# Nanobody variants against a Maricaulaceae HPt domain

The nanobody covers a helical face of an HPt domain-containing protein from Maricaulaceae. Two stretches of the target's chain form this surface, where leucine and isoleucine side chains lie among small glycines, arginines and several acidic residues.

Target sequence: MLDDNRTGADTALLDGAHLHRYTGGDIALEVELYGLLRGQIISTLDALARAGNDAVLWQRLIHTLKGAARGVGAMALGEVCAAQENQPGDPAAITAIRAVAGQTLEAIDTELERRAA

Starting nanobody: DVQLVESGGGLVQPGGSLRLSCAASGFWFSFYMMGWFRQAPGKEREFIGAISPFKNTTYYAISERGRFTISRDNSKNTLYLQMNSLRPEDTAVYYCAATTARWKDIYRPEKYNYWGQGTLVTVSS

Here is the predicted structure of the unmutated complex.
């Protein structure tokens, strides 16, 4: 039996074909973009935890992460950001974003390690 | 508030062993690369090693090869350093640190976001 949380989600976690088209095949740029997204996921998650119910800050942080995620091909992260954009300070929203962010970060680290081998 | 608090330092005889712990709070520990550094009196802060957030890949300074083991327990937000075969030259203040940087920058202290206050290890007869 497949893991429902990850069934059919591998490309949705990190769509390499999308990023490859965006960079025009520039592998060094792809590595740089993965690194930038990785850092932004972590810093944004820490900032969301501190934002409380500040709706303006919440929406700015999530909107920025949503755009960065979709641009690099992290579509599942983009989707959870979109779903939680109007839920400032909601612990369930933070939990949902953090879960997908963790999966996305692991996928990024795996891909970067693969390319460095 | 972000905190990293080292413990487990003390006086130990040459050839002895010591296990250091670093308790973390105020940030998502499981997402960070975690590192250990030390600073002996009159010397610059020296990289010991680091451990990755997901696969627990460990990186060690060449000088510490074989004697030190880094581990982490994400469920306890705790980083560990097991030190064996200790020598007087291991006497130093030991620091844990957290970074979002990639493995290529883990040896550079200026790339670390958060630092503990340190725990003193003295190796002496």
């Amino acid at each position: 039996m497949l893991d429902d949380n990850r069934t059919g989600a591998d490309t949705a976690l990190l769509d390499g074909a999308h990023l490859h088209r965006y960079t025009g095949g520039d592998i060094a740029l792809e590595v740089e973009l993965y690194g930038l997204l990785r850092g932004q996921i972590i810093s944004t998650l820490d900032a969301l935890a501190r934002a409380g119910n500040d709706a303006v800050l919440w929406q700015r942080l999530i909107h920025t992460l949503k755009g960065a995620a979709r641009g690099v091909g992290a579509m599942a992260l983009g989707e959870v950001c979109a779903a939680q954009e109007n839920q400032p300070g909601d612990p369930a929203a933070i939990t949902a974003i953090r879960a997908v962010a963790g999966q996305t970060l692991e996928a990024i680290d795996t891909e970067l390690e693969r390319r460095a081998a | 508030d972000v905190q990293l608090v080292e413990s487990g330092g003390g006086l130990v005889q040459p050839g002895g062993s010591l296990r250091l712990s670093c308790a973390a709070s105020g940030f998502w520990f499981s997402f960070y690369m975690m590192g250990w550094f030390r600073q002996a009196p009159g010397k610059e802060r020296e990289f010991i090693g680091a451990i990755s957030p997901f696969k627990n890949t460990t990186y060690y300074a060449i000088s510490e090869r074989g004697r030190f083991t880094i581990s982490r327990d994400n469920s306890k937000n705790t980083l560990y350093l097991q030190m064996n075969s200790l020598r007087p030259e291991d006497t130093a203040v030991y620091y844990c640190a957290a970074t979002t940087a990639r493995w290529k920058d883990i040896y550079r202290p200026e790339k670390y976001n958060y630092w503990g206050q340190g725990t003193l290890v003295t190796v002496s007869s």

Every structure and effect on binding described here is computed by a model, not measured. Residues are numbered sequentially along each chain rather than by an antibody scheme.

In the starting design, CDR1 residues Trp28, Phe31 and Tyr32 cover the target around Ile42, Leu45 and Asp46. In CDR2, Phe54 rests on target Leu105 and Glu106, and Lys55 hydrogen-bonds to target Thr110. CDR3 reaches target Arg38 through Thr100 and Arg102.

## 1. W28D

With W28D in CDR1, the model finds the nanobody about as likely to bind as before, and the starting design stays. Trp28 lies against target Leu45, Asp46, Ala49 and Arg98 and hydrogen-bonds to the Leu45 backbone. The aspartate variant cannot be placed reliably, but the tie suggests that the indole contributes less than its many contacts imply.

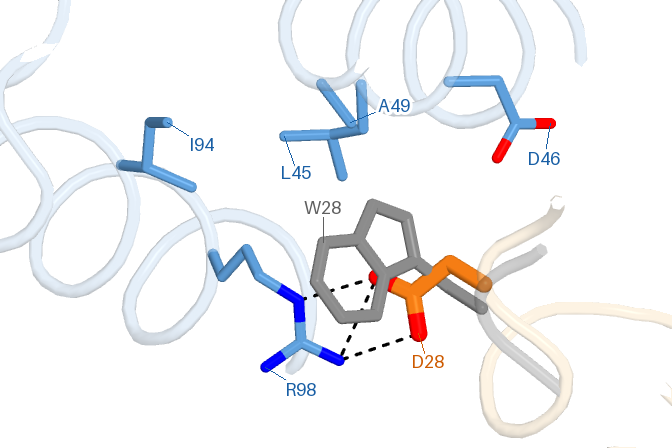
W28D beside target Leu45, Asp46, Ala49 and Arg98, with the old side chain gray, the new one orange and target residues blue. Here and below, any dashes link polar atoms that lie close in one sampled model; the discussion ignores those that don't recur across predictions.

## 2. W28E, Y32F and R102K

Together, W28E, Y32F and R102K are predicted to destabilize the complex, and none is kept. Besides replacing the indole with an acid, they remove the Tyr32 hydroxyl that bonds to target Asp46 and shorten the CDR3 side chain lying on target Arg38 and Leu112. The model settles on no dependable arrangement, and no single substitution can be blamed.

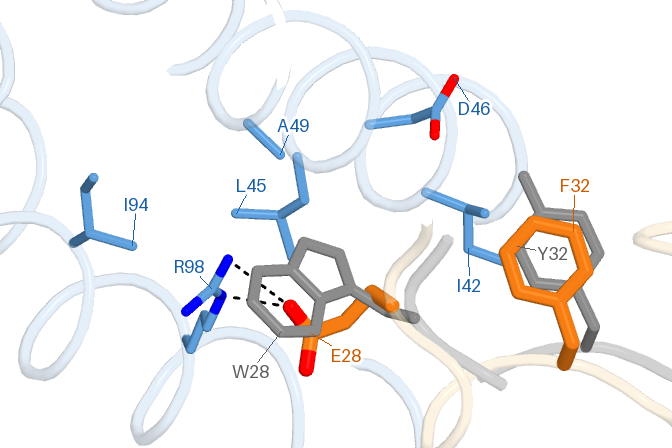
W28E and Y32F near target Ile42, Leu45, Asp46 and Arg98.

## 3. W28I

W28I makes the nanobody far more likely to bind, by the model, and gives the best design so far. Ile28 keeps the packing against target Leu45 and Arg98 and the backbone hydrogen bond to Asp46, while giving up the indole's hydrogen bond. Binder Phe31 also gains contact with target Ala101. A compact, branched hydrophobe may let CDR1 seat better against the helices.

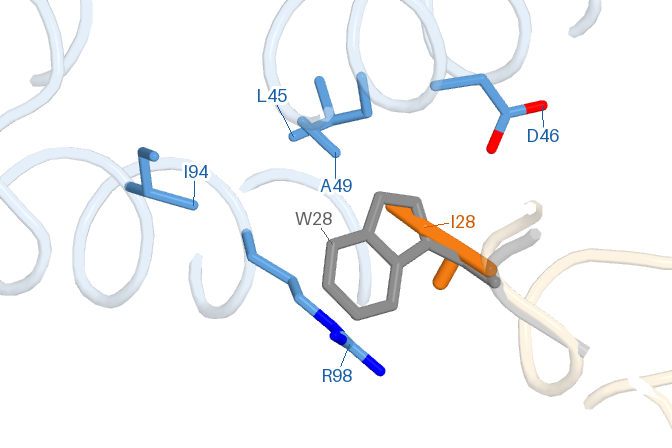
W28I with target Leu45, Asp46, Ala49 and Arg98.

## 4. I28T, Y32F and R102G

Combining I28T, Y32F and R102G brings a large predicted destabilization, so the set is dropped. Thr28 hydrogen-bonds to target Asp46 but no longer covers Leu45 and Arg98. Phe32 stays on target Ile42 without the bond to Asp46, and Gly102 leaves target Leu112. A new backbone bond from binder Ala101 to target Arg38 apparently cannot offset these combined losses.

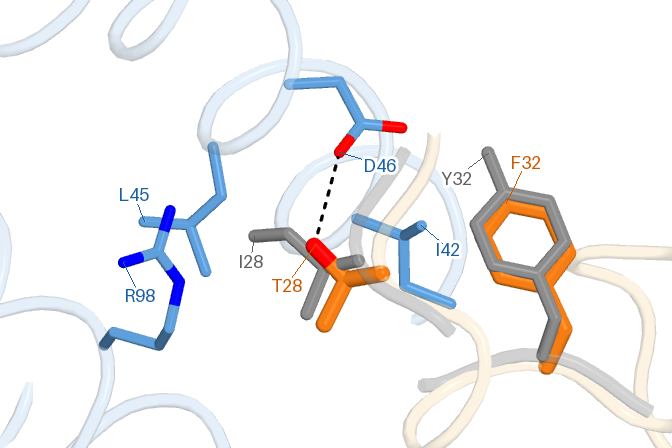
I28T and Y32F beside target Ile42, Leu45, Asp46 and Arg98.

## 5. F54M

The CDR2 substitution F54M leaves the nanobody much less likely to bind in the model. Phe54, which is retained, lies against target Leu105 and Glu106, whereas the methionine variant has no trustworthy placement. A flat, rigid ring probably covers this helix surface better than a flexible chain, even a hydrophobic one.

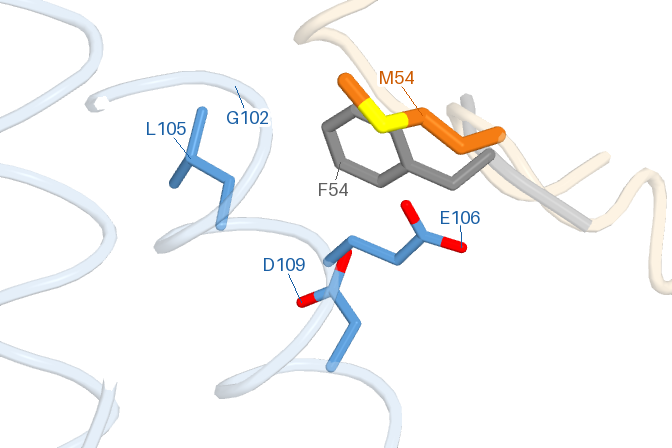
F54M with target Gly102, Leu105, Glu106 and Asp109.

## 6. Y32A

Y32A is predicted to destabilize the complex severely and is discarded. Tyr32 does two jobs in CDR1, resting on target Ile42 and hydrogen-bonding to Asp46. A methyl group is unlikely to replace either, although the variant's geometry is too uncertain to confirm this.

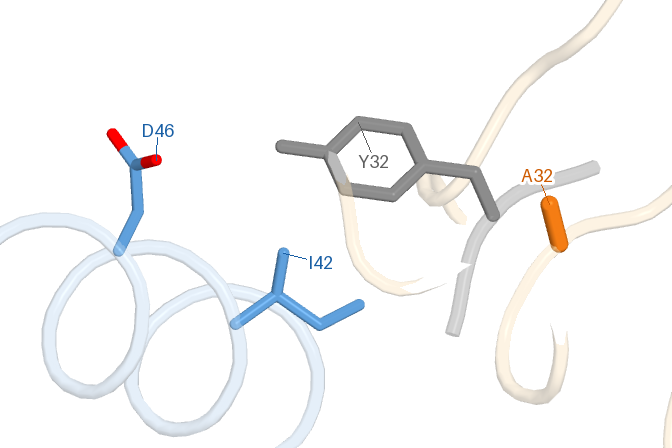
Y32A next to target Ile42 and Asp46.

## 7. Y32N, F54H and K55T

By the model, a variant carrying Y32N, F54H and K55T is far less likely to bind, and the W28I design stands. Smaller, more polar residues replace the rings on target Ile42 and Leu105, while Lys55 only grazes target Thr110 and Glu113 beforehand. No reliable structure emerges. The loss is consistent with the single substitutions at binder positions 32 and 54, but the three effects cannot be separated.

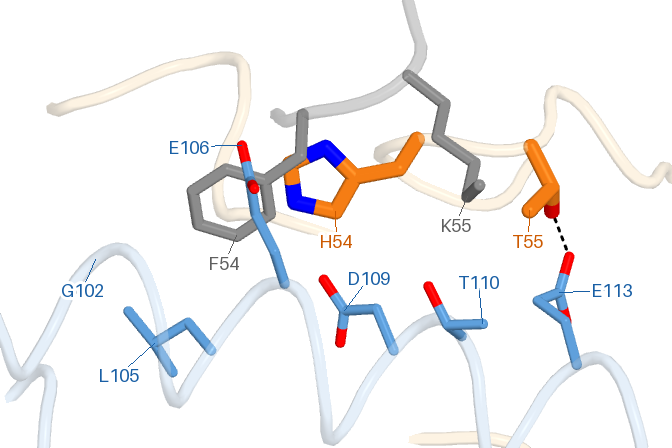
F54H and K55T near target Leu105, Glu106, Thr110 and Glu113.

## 8. M33F, W103V and K104Y

M33F, W103V and K104Y are together predicted to stabilize the complex greatly, and all three enter the best design so far. Of the old residues, only Trp103 reaches the target, brushing Ala116. Now Phe33 in CDR1 lies against target Arg38 and Asp109, and Val103 in CDR3 meets target Leu112 and Glu113. Tyr104 covers target Val31, Leu112 and Ala116 and hydrogen-bonds to the Leu112 backbone.

Hydrogen bonds also appear from binder Tyr59 to target Glu113, and from the backbones of binder Phe31 and Ala101 to target Arg38. The gain plausibly comes from burying a wider nonpolar patch, with credit belonging to the set.

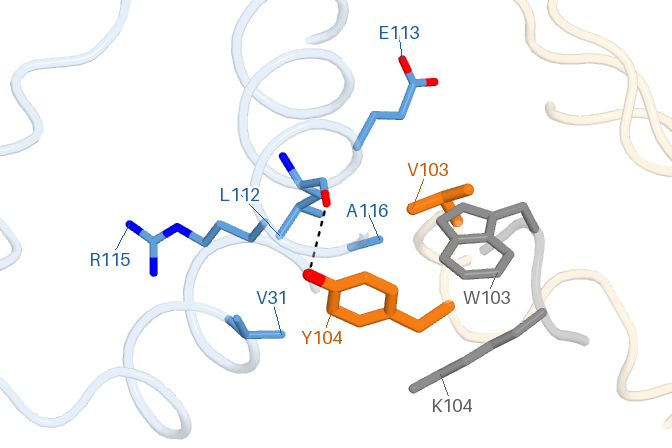
W103V and K104Y with target Val31, Leu112, Glu113 and Ala116.

## 9. I28L

I28L makes binding far less likely in the model, so isoleucine stays. Leu28 keeps the same contact with target Leu45 and the same backbone bond to Asp46, so local contacts do not explain the result. Farther away, binder Phe31 loses its backbone bond to target Arg38, and Phe33 leaves target Asp109. Isoleucine's branch close to the backbone may help set the shape of CDR1.

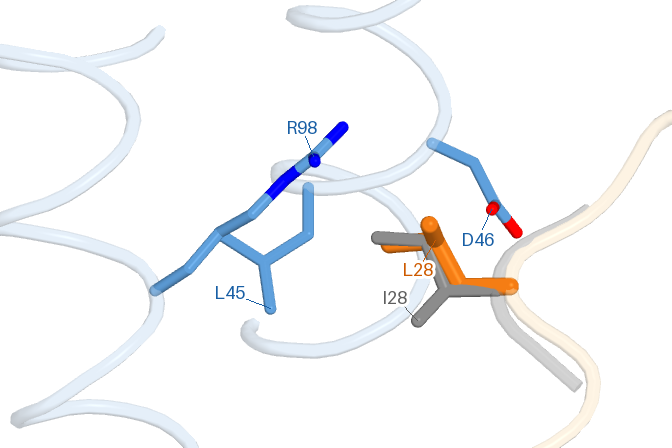
I28L beside target Leu45, Asp46 and Arg98.

## 10. F31Y, P53D and T100E

For F31Y, P53D and T100E, the prediction is a strongly destabilized complex, and none goes forward. The variant has no dependable placement, leaving only the old contacts as clues. Phe31 sits among target Ile42, Leu45, Ala101, Gly102 and Leu105, where a hydroxyl may be hard to bury. T100E adds charge beside target Ile42, and P53D puts an acid near target Asp109.

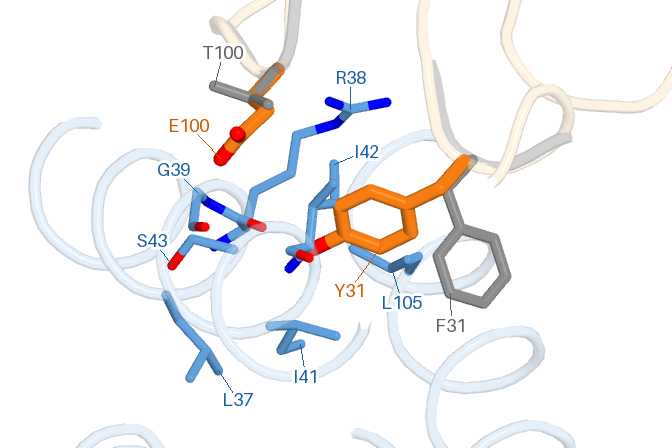
F31Y and T100E, with the variant laid onto the earlier design's pose, near target Arg38, Gly39, Ile42 and Leu105.

## 11. P53A

P53A in CDR2 leaves predicted stability essentially unchanged, and proline is kept. Both residues only skim target Arg38 and Asp109. Binder Phe54 gains contact with target Asp109, while Tyr59 loses its hydrogen bond to target Glu113. The proline ring itself seems dispensable.

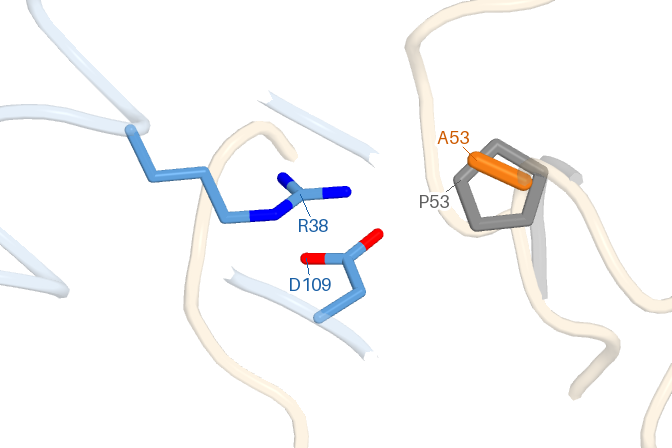
P53A with target Arg38 and Asp109.

## 12. F27A

With F27A, the model rates the nanobody much less likely to bind, and Phe27 remains. This CDR1 residue makes only glancing contact with target Asp46, as alanine does with target Arg98. Yet binder Ile28 and Tyr32 both lose their hydrogen bonds to Asp46. Phe54 also trades target Gly102 for Asp109, and Lys55 gains contact with target Thr110. The Phe27 ring probably supports the loop and positions its neighbors.

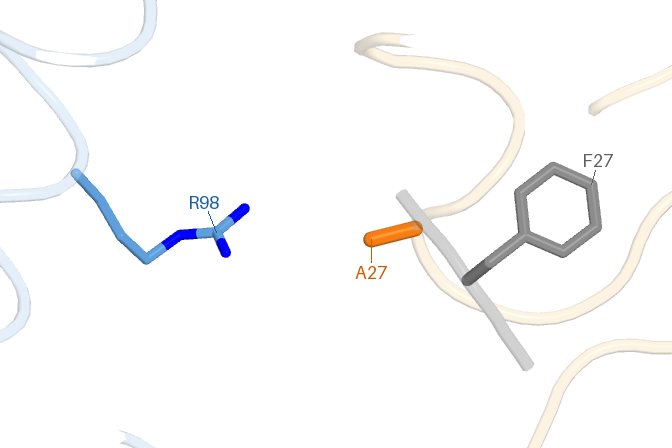
F27A near target Arg98, with the old binder laid onto the new pose.

## 13. S52R

S52R in CDR2 is predicted to destabilize the complex and is not adopted. Ser52 scarcely reaches target Glu113, whereas Arg52 forms salt bridges with both Asp109 and Glu113. However, binder Phe33 loses its packing on target Arg38 and Asp109, and Phe31 loses its backbone bond to Arg38. Despite added contacts with target Arg98 and Leu112, the bulky arginine seems to displace more than it supplies.

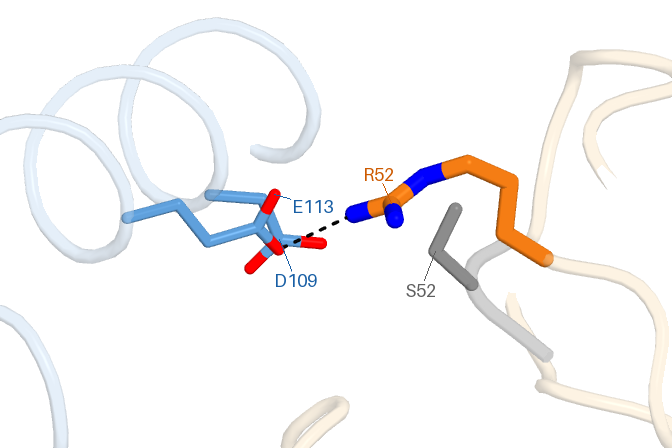
S52R beside target Asp109 and Glu113.

## 14. S30A, T100A and Y104K

The variant with S30A, T100A and Y104K is less likely to bind, by the model, and is set aside. Ala30 loses only a marginal contact with target Arg98, and Ala100 preserves threonine's contacts with target Arg38 and Ile42. Lys104 gives up the tyrosine's hold on target Val31, Leu112 and Ala116, although binder Arg102 makes new contacts there. Binder Phe31, Phe33 and Tyr59 also lose interactions. Y104K is the likeliest cause, but it is not tested alone.

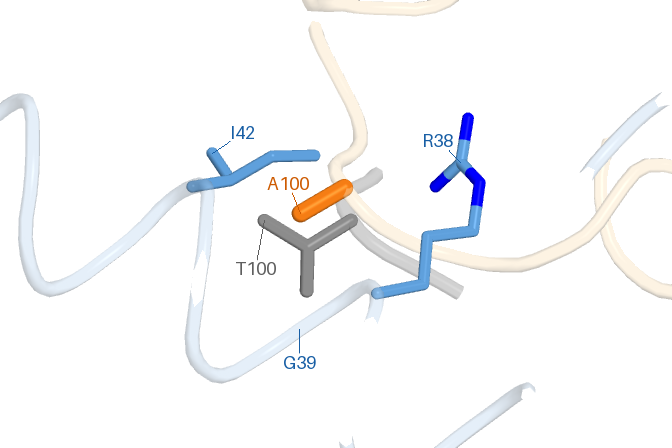
T100A with target Arg38, Gly39 and Ile42.

## 15. Y59L

Y59L lowers the predicted stability of the complex, so tyrosine is retained. Leucine cannot make this CDR2 residue's hydrogen bond to target Glu113 and finds no lasting contact. Binder Val103 also comes away from target Leu112 and Glu113, and Phe31 loses its bond to target Arg38. Since P53A loses the Glu113 bond at no evident cost, the tyrosine may matter as much for supporting nearby packing.

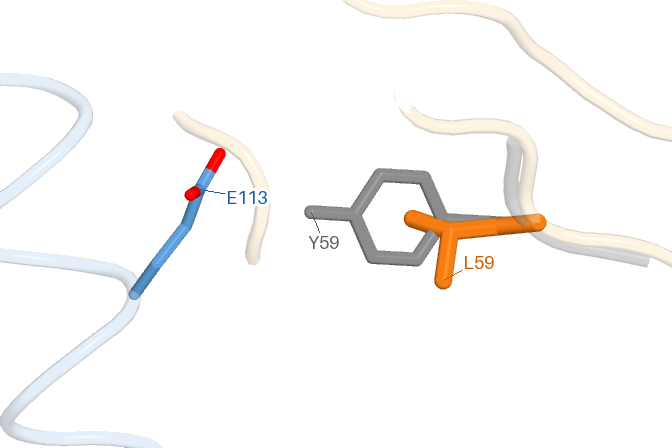
Y59L next to target Glu113.

## 16. P53D

On its own, P53D makes the nanobody far less likely to bind in the model and is rejected. Pro53 lies at the edge of contact with target Arg38 and Asp109, and the variant cannot be positioned with confidence. Because alanine is tolerated, repulsion from Asp109 or the cost of burying a charge is a likelier cause than losing proline. This substitution could suffice to explain variant 10.

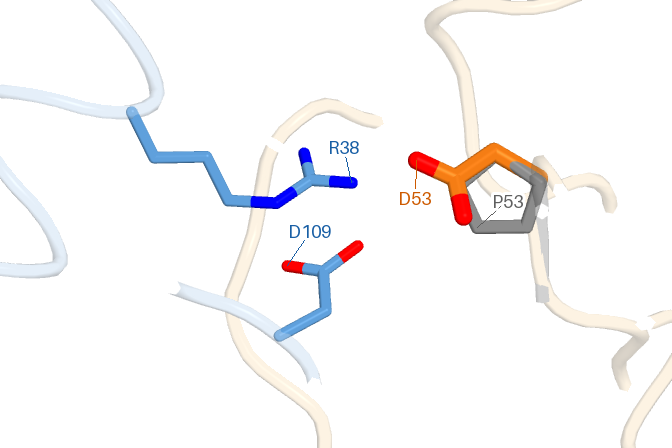
P53D, with the variant laid onto the earlier design's pose, near target Arg38 and Asp109.

## 17. R102T

R102T in CDR3 is predicted to stabilize the complex and is carried forward. Arg102 lies along target Val31 and Gly35 and forms a salt bridge with Glu32, whereas Thr102 rests on target Leu112. Binder Phe54, Lys55 and Tyr59 gain packing on target Asp109, Thr110 and Glu113, respectively, while Ile28 and Tyr104 lose their hydrogen bonds to the target. The shorter side chain may let CDR2 fit more closely, outweighing the lost polar contacts.

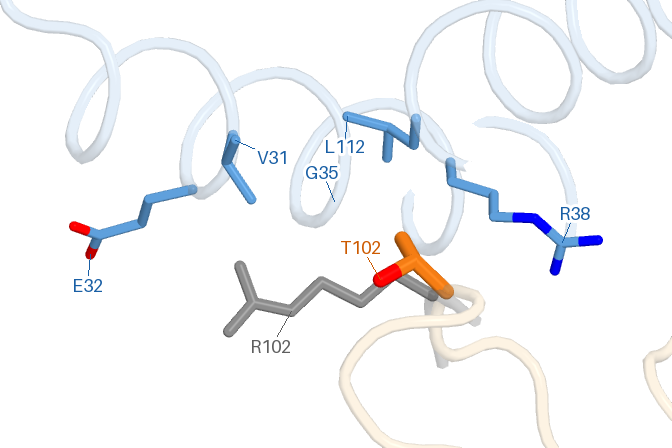
R102T with target Val31, Glu32, Gly35, Arg38 and Leu112.

## The resulting design

The best design overall carries W28I, M33F, R102T, W103V and K104Y. By the model, it is far more likely to bind than the starting nanobody, and its interface is predicted with confidence.

Final sequence: DVQLVESGGGLVQPGGSLRLSCAASGFIFSFYFMGWFRQAPGKEREFIGAISPFKNTTYYAISERGRFTISRDNSKNTLYLQMNSLRPEDTAVYYCAATTATVYDIYRPEKYNYWGQGTLVTVSS

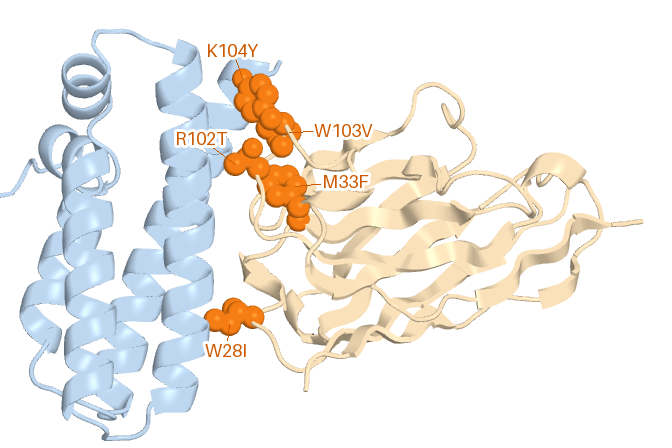
The whole final complex, with the target pale blue, the binder pale orange and side chains that differ from the start as orange spheres.

## What this target wants from a binder

The predictions favor well-fitted hydrophobic and aromatic side chains across the helical face. In CDR1, that means isoleucine at 28 against target Leu45, with Phe31 and Tyr32 around target Ile42 and Phe27 as a likely support. In CDR2, they favor a phenylalanine ring at 54 over target Leu105, a tyrosine at 59 reaching target Glu113, and small, uncharged residues at 52 and 53.

In CDR3, compact Thr102 and Val103 and aromatic Tyr104 surround target Leu112, although the benefit of introducing the last two is seen only together with Phe33. That ring lies on target Arg38, which also hydrogen-bonds to the binder's backbone at 31, 100 and 101.

The model disfavors leucine or tryptophan in place of Ile28, aspartate at 53, arginine at 52, and removal of the rings at 27, 32, 54 or 59. On this surface, a salt bridge appears to be a poor trade when it costs neighboring packing.